The site presents a mixed chemical problem. It is built mostly from loops, where arginines and lysines lie beside exposed backbone and a few hydrophobic side chains, so a binder must make up for the water it strips from polar groups while also fitting an irregular surface. The target is an A1S_2505 family phage non-structural protein from Pseudomonadota, possibly a single domain of it, and the binder is a 64-residue minibinder. All structures and binding effects here are inferred by computation, not observed in experiments.

Target sequence: MKRAFWSGDKIRRLNGKEIFVFGSNPQGRHGAGAARDAMSFGAVRFNGRGLQGSSYALVTKNLKAGFKEKSTGIVYEKEGYLSVSDEQIIDNIKELYACAESMPDYRFYIPYRLECWPNGGVKKSLNGHGAIKMLDLFFKAGTIPINISFHTSLKPYWR

Starting binder: MTEDEEMQKMYKELKKELKALFKEARKEGYNITDDDIYDILDGEKIKPISEMPEVEELLKEKKK

This is the structural model for those sequences.
């Protein structure tokens, strides 16, 4: 198998044909976590969807109930935890797959890694999904392109 | 209450606390609005404001 996995605590630098995928919101508020890291890779404030610089914004959460995303016409009814449905995230992942397939010389890095709090609880993101659940959504979206790289911590859960 | 419901309650409470904090900051002359809360609410983890250095950083940026 030729699929590559990335390791370490986070992606700090990108070389050549590499894209940093990050969990986004349709508002394009790239304020913290992986989204803040994406700003150093060319993510664009107020652009919440798709390829931007050397990053890709994957909408997985909504910050303000009722927000209308102009580019898609989607109205996000809920805000906060689990604010974007599994079905909508899967559709957004299918868009990512089409992008990755159109760029076969590029490698797309998915930032989710399995980690636990000191008390043993599994860490979850604000979008309401842990890393294993996000991997499941990627599988439900279809065959994962070979040039999409997940963190090594998810390798045991690869199906 | 489920874990999912607890997390959503924490999000709503964090939003409420940020609005109150920013309202008090405006009384002290900070150039900050309720819309600025969304830069904080984009965080990957919900935690108390006292554990969020990004709140202090944003307020420093907005001080007159």
């Amino acid at each position: 198998m030729k699929r590559a996995f990335w390791s370490g605590d986070k992606i700090r630098r990108l070389n050549g044909k590499e894209i940093f995928v990050f969990g986004s919101n349709p508002q394009g508020r790239h304020g913290a976590g992986a989204a803040r890291d994406a700003m150093s890779f060319g993510a664009v404030r107020f652009n919440g969807r798709g390829l931007q610089g050397s990053s890709y914004a994957l909408v997985t959460k909504n910050l303000k109930a009722g927000f209308k995303e102009k580019s898609t016409g989607i109205v996000y009814e809920k805000e906060g935890y689990l604010s974007v449905s599994d079905e909508q995230i899967i559709d957004n992942i299918k868009e990512l797959y089409a992008c990755a397939e159109s760029m076969p010389d590029y490698r797309f890095y998915i930032p989710y890694r399995l980690e636990c709090w000191p008390n043993g609880g599994v860490k979850k993101s604000l979008n309401g999904h842990g890393a294993i659940k996000m991997l499941d959504l990627f599988f439900k979206a279809g065959t994962i392109p070979i040039n999409i790289s997940f963190h090594t911590s998810l390798k045991p859960y690869w199906r | 209450m489920t874990e999912d419901e607890e997390m959503q309650k924490m999000y709503k409470e964090l939003k409420k606390e940020l609005k109150a904090l920013f309202k008090e900051a405006r009384k002290e002359g900070y150039n900050i609005t309720d819309d600025d809360i969304y830069d904080i609410l984009d965080g990957e983890k919900i935690k108390p404001i006292s554990e969020m250095p990004e709140v202090e950083e944003l307020l420093k940026e907005k001080k007159k």

In the starting model, binder helix 1 lies along target Glu79 to Leu82, helix 2 meets target Arg29, and the following loop reaches target Lys61 and Leu126. Each step mutates the parent sequence, meaning the best design so far, and is compared with it.

## Step 1: Position 43

G43P is expected to reduce affinity. Binder Gly43, in the loop after helix 2, only grazes target Ala32 and Leu126, and the variant has no reliable docking position. Proline restricts the backbone far more than glycine does, and this version of the loop may not accommodate it.

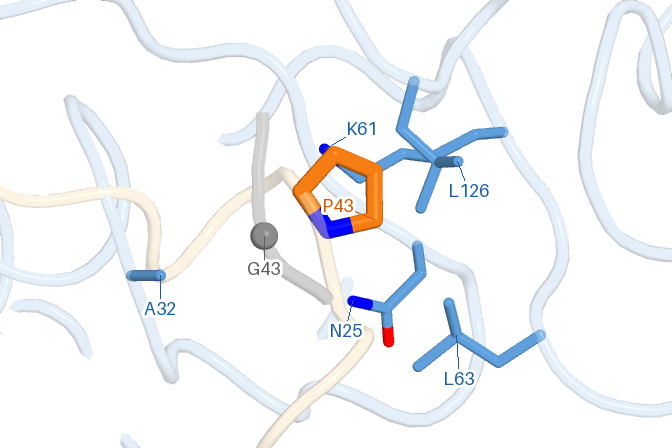
G43P overlaid on the parent's pose near target Ala32, Lys61 and Leu126, with the old side chain gray, the new one orange and target residues blue. The close-ups each come from a single predicted structure, whose polar contacts are dashed; the text goes by what most predictions agree on, which may be fewer bonds.

## Step 2: Positions 15, 42 and 43

With K15H, D42Y and G43I, the modelled interaction gets much weaker and the placement becomes uncertain. In the parent, binder Lys15 forms a salt bridge with target Glu79, while binder Asp42 pairs with target Lys61 and hydrogen-bonds to Asn25 and the Gly31 backbone. Losing these charges while crowding the loop could explain the result.

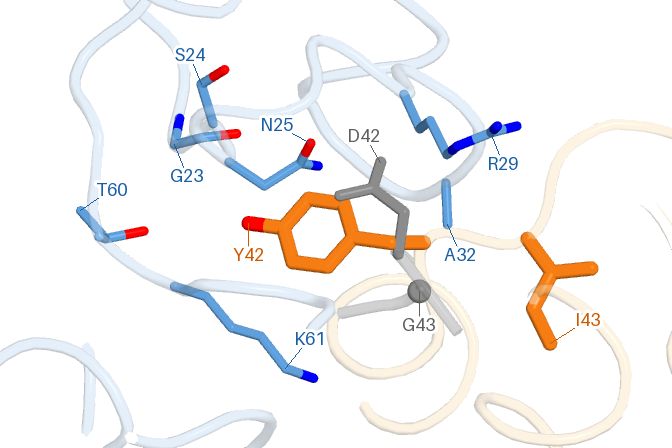
D42Y and G43I near target Asn25, Arg29 and Lys61.

## Step 3: Positions 4 and 43

The variant carrying D4E and G43P is predicted to bind much more weakly. Binder Asp4, on helix 1, rests against target Tyr81 and Leu82. No dependable complex emerges, so contacts cannot explain why this pair fares worse than the proline alone.

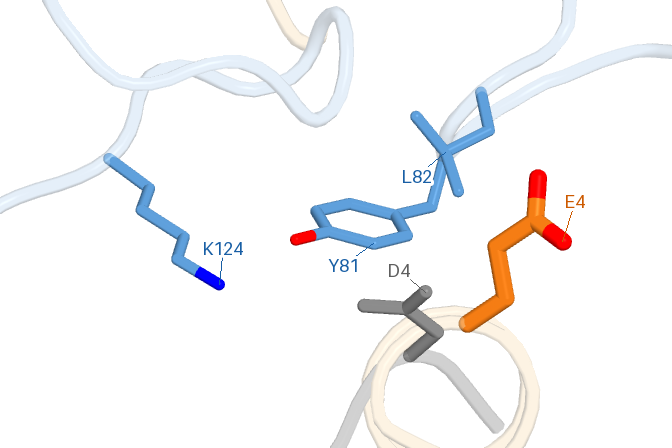
D4E overlaid on the parent's pose near target Tyr81 and Leu82.

## Step 4: Positions 41 and 42

L41M and D42W together weaken the modelled interaction, leaving the binding geometry unresolved. Binder Leu41 hardly reaches target Leu63 and Leu126, so the likelier cost is replacing Asp42 with a bulky ring that cannot form its salt bridge to target Lys61.

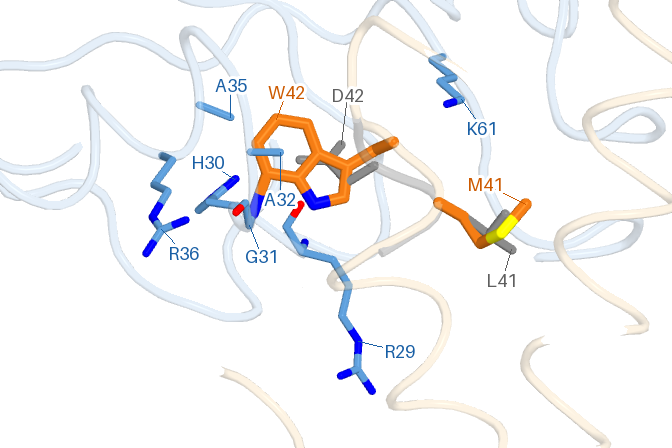
L41M and D42W near target Arg29, Ala32 and Lys61.

## Step 5: Position 4

D4E alone leaves predicted affinity about the same. The longer acid still lies against target Tyr81 and Leu82. Elsewhere, binder Gln8 loses its hydrogen bonds to the target backbone and binder Tyr11 leaves target Leu126, with no evident net cost. The parent stays.

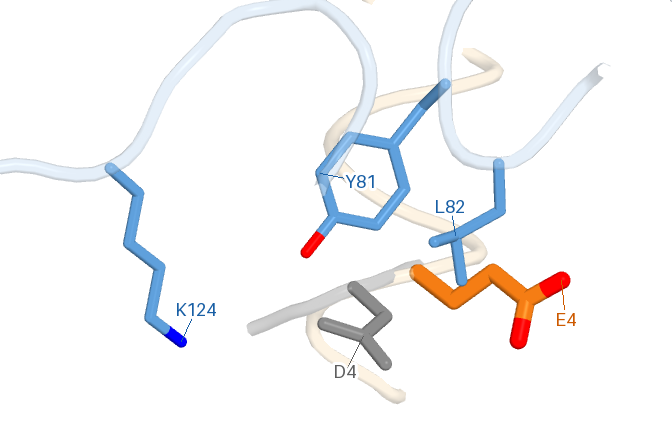
D4E beside target Tyr81, Leu82 and Lys124.

## Step 6: Positions 11, 12 and 39

Combining Y11K, K12Y and D39W is expected to reduce affinity sharply. In the parent, binder Tyr11 hydrogen-bonds to the backbone of target Leu63 and packs against Glu79, Gly80 and Leu126. Binder Lys12 pairs with target Glu79, and binder Asp39 with target Arg29 and Arg45. The variant finds no trustworthy pose, plausibly because both helices lose complementary chemistry at once.

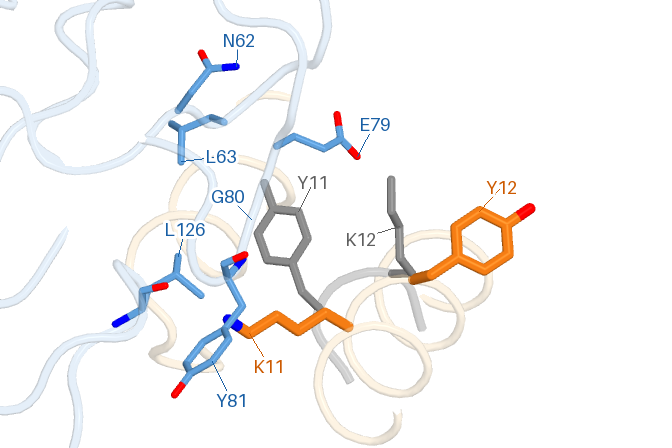
Y11K and K12Y overlaid on the parent's pose near target Leu63, Glu79 and Gly80.

## Step 7: Position 35

D35L is predicted to make the binder hold more weakly, and its placement is uncertain. Binder Asp35, on helix 2, only brushes target Arg29. Even so, an acid near arginine can supply electrostatic attraction that leucine cannot, which may account for the loss.

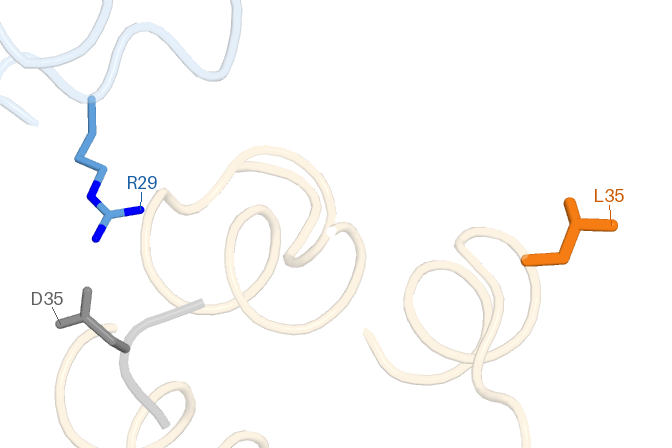
D35L overlaid on the parent's pose near target Arg29.

## Step 8: Position 4

Modelled binding is essentially unchanged by D4M. Methionine keeps the contact with target Leu82 but trades Tyr81 for Gly128, and binder Lys12 loses its salt bridge to target Glu79. This position seems not to need a charge, and the parent is retained.

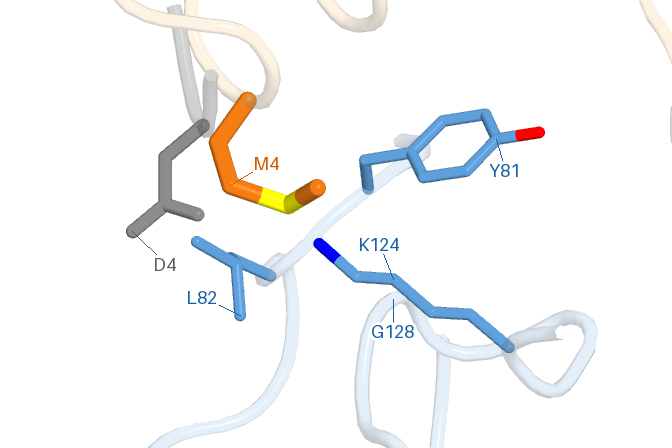
D4M near target Tyr81, Leu82 and Gly128.

## Step 9: Positions 8, 43 and 44

With Q8N, G43P and E44D, the binder is predicted to bind much more tightly, and this becomes the parent sequence. The pose shifts. Binder Pro43 now packs against target Lys61, Leu63 and Gly80, while Asp44 forms a salt bridge with Lys61, replacing Glu44's contacts with target Gly33 and the Leu126 backbone. Binder Asn8 keeps Gln8's grip on target Tyr81 but not its bond to the Glu79 backbone. Binder Asp42 gains target Ala32 and releases Asn25, and binder Asp4 and Tyr11 leave target Leu82 and Leu126, respectively.

Proline alone was unfavorable, so its value appears to depend on the accompanying mutations. Perhaps the shorter neighboring acid helps seat the rigid loop against target Lys61.

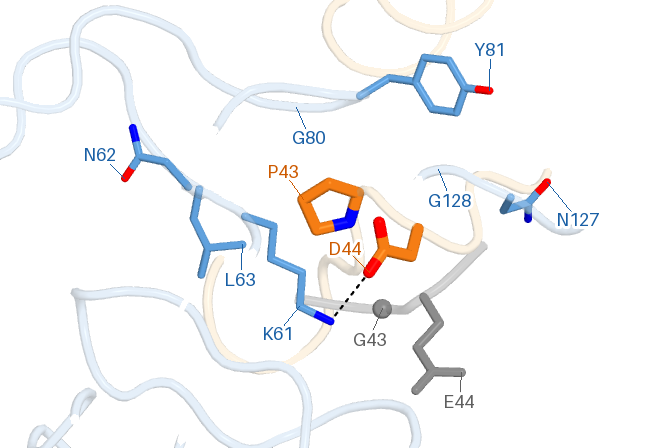
G43P and E44D near target Lys61, Leu63 and Gly80, with the old binder laid onto the new pose.

## Step 10: Positions 12, 38 and 57

The modelled interaction gets weaker with K12Q, Y38F and E57G. Binder Gln12 gains a hydrogen bond to target Glu79, and Phe38 preserves tyrosine's packing against target Arg29, Leu63 and Lys64. The clearest loss is the salt bridge from binder Glu57, on helix 3, to target Arg36. Glycine may also loosen that helix.

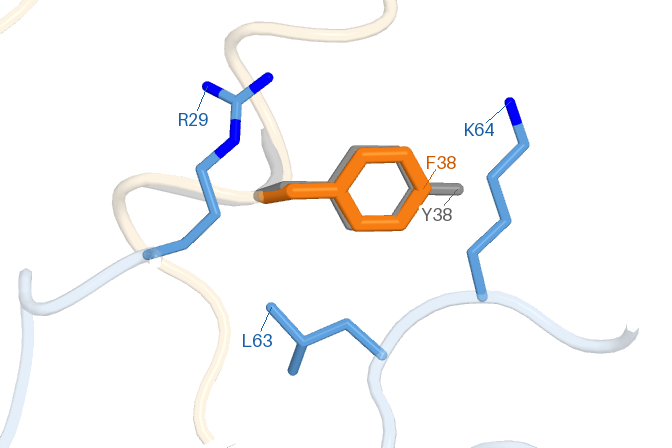
Y38F beside target Arg29, Leu63 and Lys64.

## Step 11: Positions 11, 38 and 42

Y11V, Y38D and D42W are expected to reduce affinity greatly, and no convincing complex forms. The binder gives up both tyrosines that contact target Leu63, along with an acid paired with target Lys61. Any of these losses could matter.

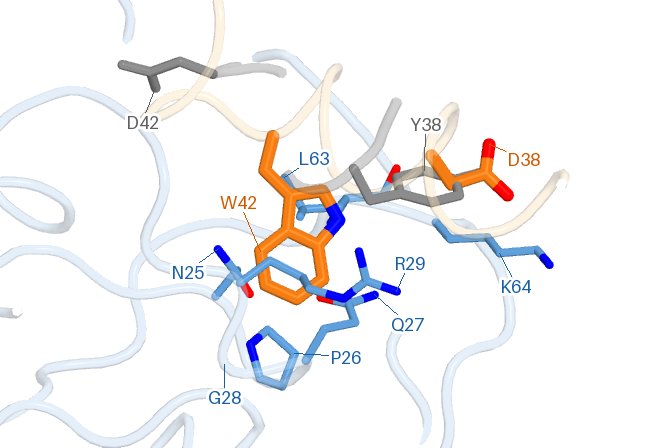
Y38D and D42W overlaid on the parent's pose near target Arg29, Leu63 and Lys64.

## Step 12: Positions 11, 40 and 45

Much weaker binding is predicted for Y11F, I40L and K45Y. Binder Phe11 still packs against target Glu79 and Gly80, but has no hydroxyl to bond with the Leu63 backbone. Binder positions 40 and 45 make marginal contact at most, before or after, so that hydroxyl is the leading suspect, though it is not tested alone.

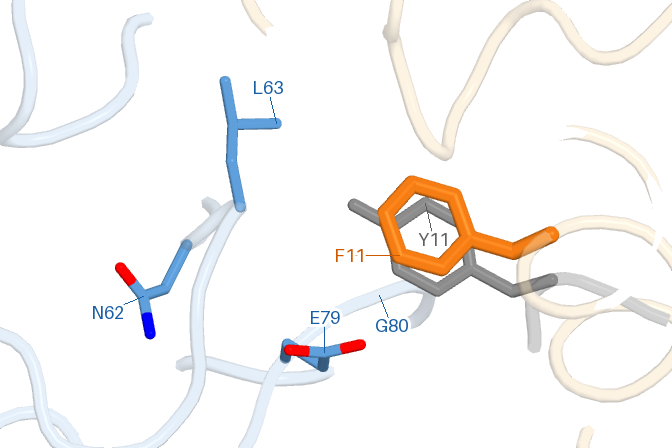
Y11F near target Leu63, Glu79 and Gly80.

## Step 13: Position 4

On the current parent, D4E is expected to enhance affinity, and it is carried forward. Binder Asp4 touches only target Tyr81 in this pose, and glutamate's extra methylene restores contact with Leu82. That may be why the same mutation was neutral in step 5, when aspartate already reached both.

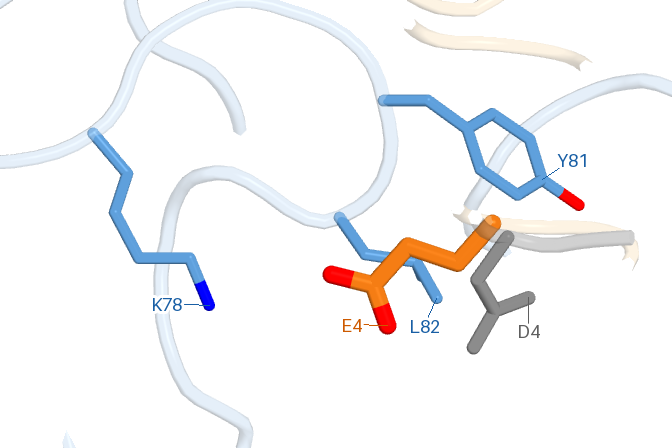
D4E beside target Tyr81 and Leu82.

## Step 14: Positions 40 and 45

I40V with K45D strengthens the modelled interaction, and both join the parent sequence. Contacts do not explain this: binder Val40 skims target Ala32 as isoleucine did, and neither residue at binder position 45 touches the target consistently. A more negative loop may simply suit this basic surface.

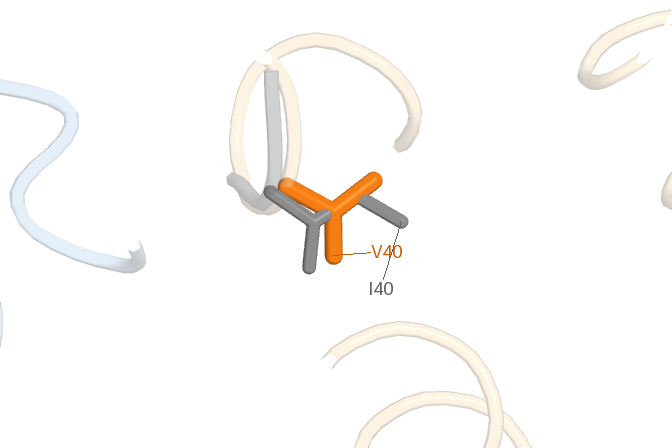
I40V, with no target residue close enough to be drawn.

## Step 15: Positions 42, 54 and 57

The D42N, E54D and E57D variant is predicted to bind far more weakly and cannot be placed with confidence. Asparagine removes the charge that binder Asp42 offers target Lys61. On helix 3, Glu57 pairs with target Arg36 and Glu54 just reaches it, so shorter acids may fall short.

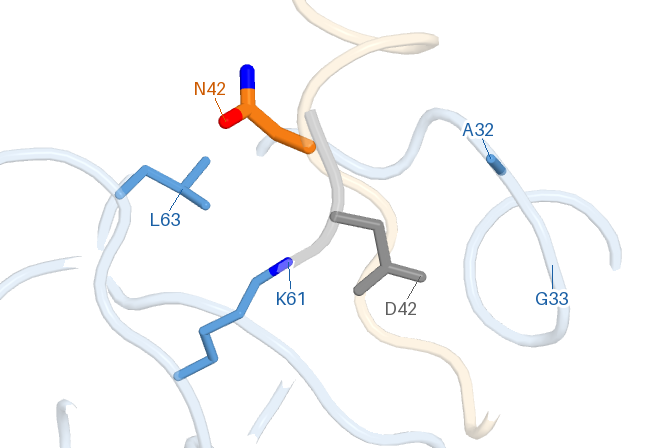
D42N near target Ala32, Lys61 and Leu63.

## Step 16: Positions 11 and 43

Y11D and P43N make the modelled interaction much weaker. The pose shifts, with binder Asp11 hardly touching the target and Asn43 trading proline's packing for hydrogen bonds to target Asn25 and the Gly23 backbone. Binder Asp42 and Asp44 both lose target Lys61. New contacts, including binder Asp35 with target Lys64, apparently fail to compensate.

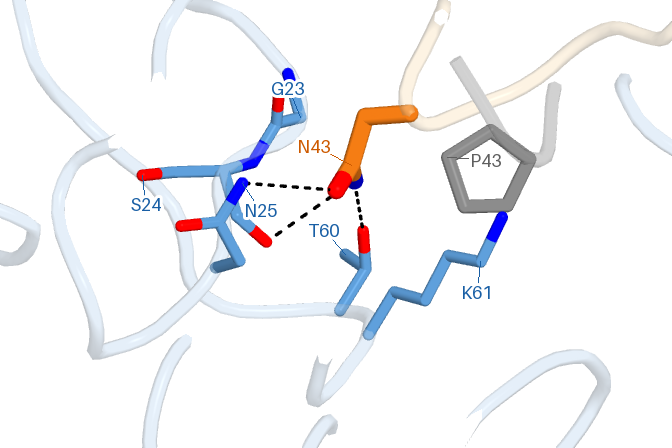
P43N near target Gly23, Ser24 and Asn25, with the old binder laid onto the new pose.

## Step 17: Positions 4, 39 and 40

A large drop in affinity is expected from E4G, D39K and V40A, which yield no reliable pose. Glycine has no side chain to pack on target Tyr81 and Leu82. Lysine puts a positive charge where binder Asp39 paired with target Arg29 and Arg45, probably turning attraction into repulsion.

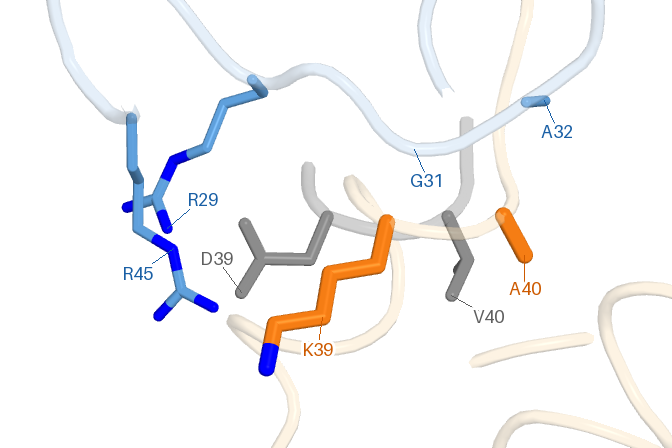
D39K and V40A near target Arg29, Ala32 and Arg45.

## Step 18: Position 38

With Y38E alone, the binder is predicted to bind much more weakly. Glutamate still touches target Arg29 and Leu63 and gains a salt bridge to Arg29, but contact with Lys64 disappears, as does binder Asp35's bridge to Arg29. The acids may merely compete for that arginine, while the ring's broad packing surface is lost.

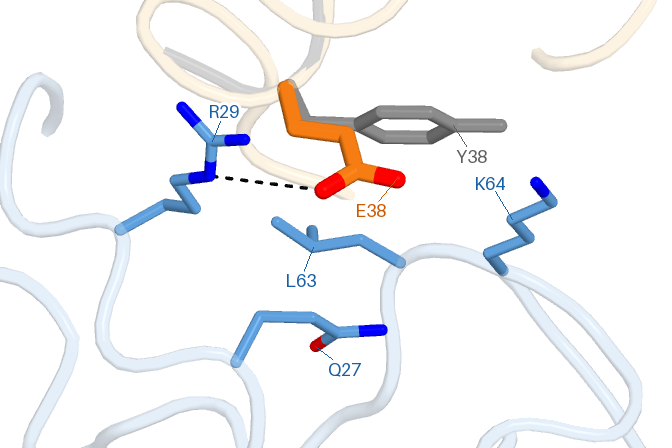
Y38E beside target Arg29, Leu63 and Lys64.

## Step 19: Positions 35 and 43

D35E and P43D are expected to reduce affinity substantially. Binder Glu35 pairs with target Lys64, abandoning aspartate's salt bridge and hydrogen bond to Arg29. Binder Asp43 makes only glancing contacts where proline packed, and Asp42 loses target Lys61. Here too, added negative charge seems a poor substitute for fit.

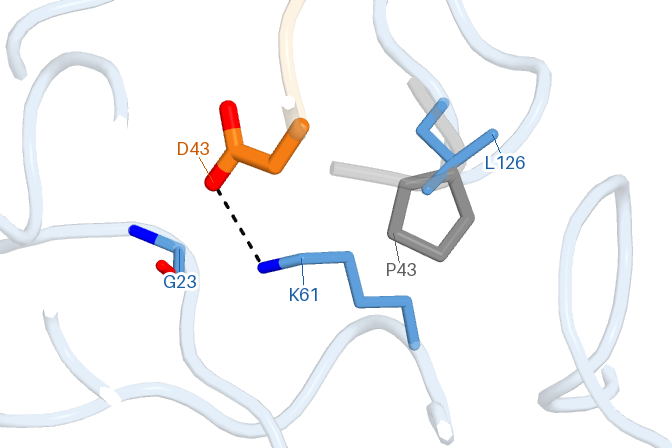
P43D near target Gly23, Lys61 and Leu126, with the old binder laid onto the new pose.

## What this target wants

The best design comes from step 14 and carries D4E, Q8N, I40V, G43P, E44D and K45D. It has a confidently modelled interface and is predicted to bind much more tightly than the starting binder.

Final binder: MTEEEEMNKMYKELKKELKALFKEARKEGYNITDDDIYDVLDPDDIKPISEMPEVEELLKEKKK

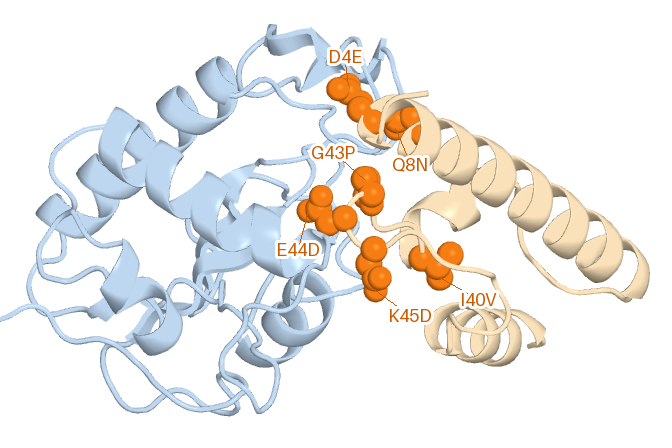
The final complex, with the target pale blue, the binder pale orange and side chains that differ from the start as orange spheres.

The predictions favor a packed center with well-placed acids around it. Binder position 11 appears to need tyrosine, whose hydroxyl reaches the backbone of target Leu63. Position 38 favors an aromatic ring against target Arg29, Leu63 and Lys64, and position 43 favors proline when accompanied by Asn8 and Asp44. On helix 1, Glu4, Met7 and Asn8 cover target Tyr81, with Glu4 long enough to reach Leu82, and Lys15 pairs with target Glu79.

The favored acids are binder Asp35 and Asp39 facing target Arg29, with Asp39 also reaching Arg45, binder Asp42 and Asp44 facing target Lys61, and binder Glu57 facing target Arg36. Many of these were changed only in combination, so their individual importance is uncertain. The predictions argue against making these acids bulky, neutral or basic, and against replacing the tyrosines or the seated proline with acids, however positive the nearby target surface looks.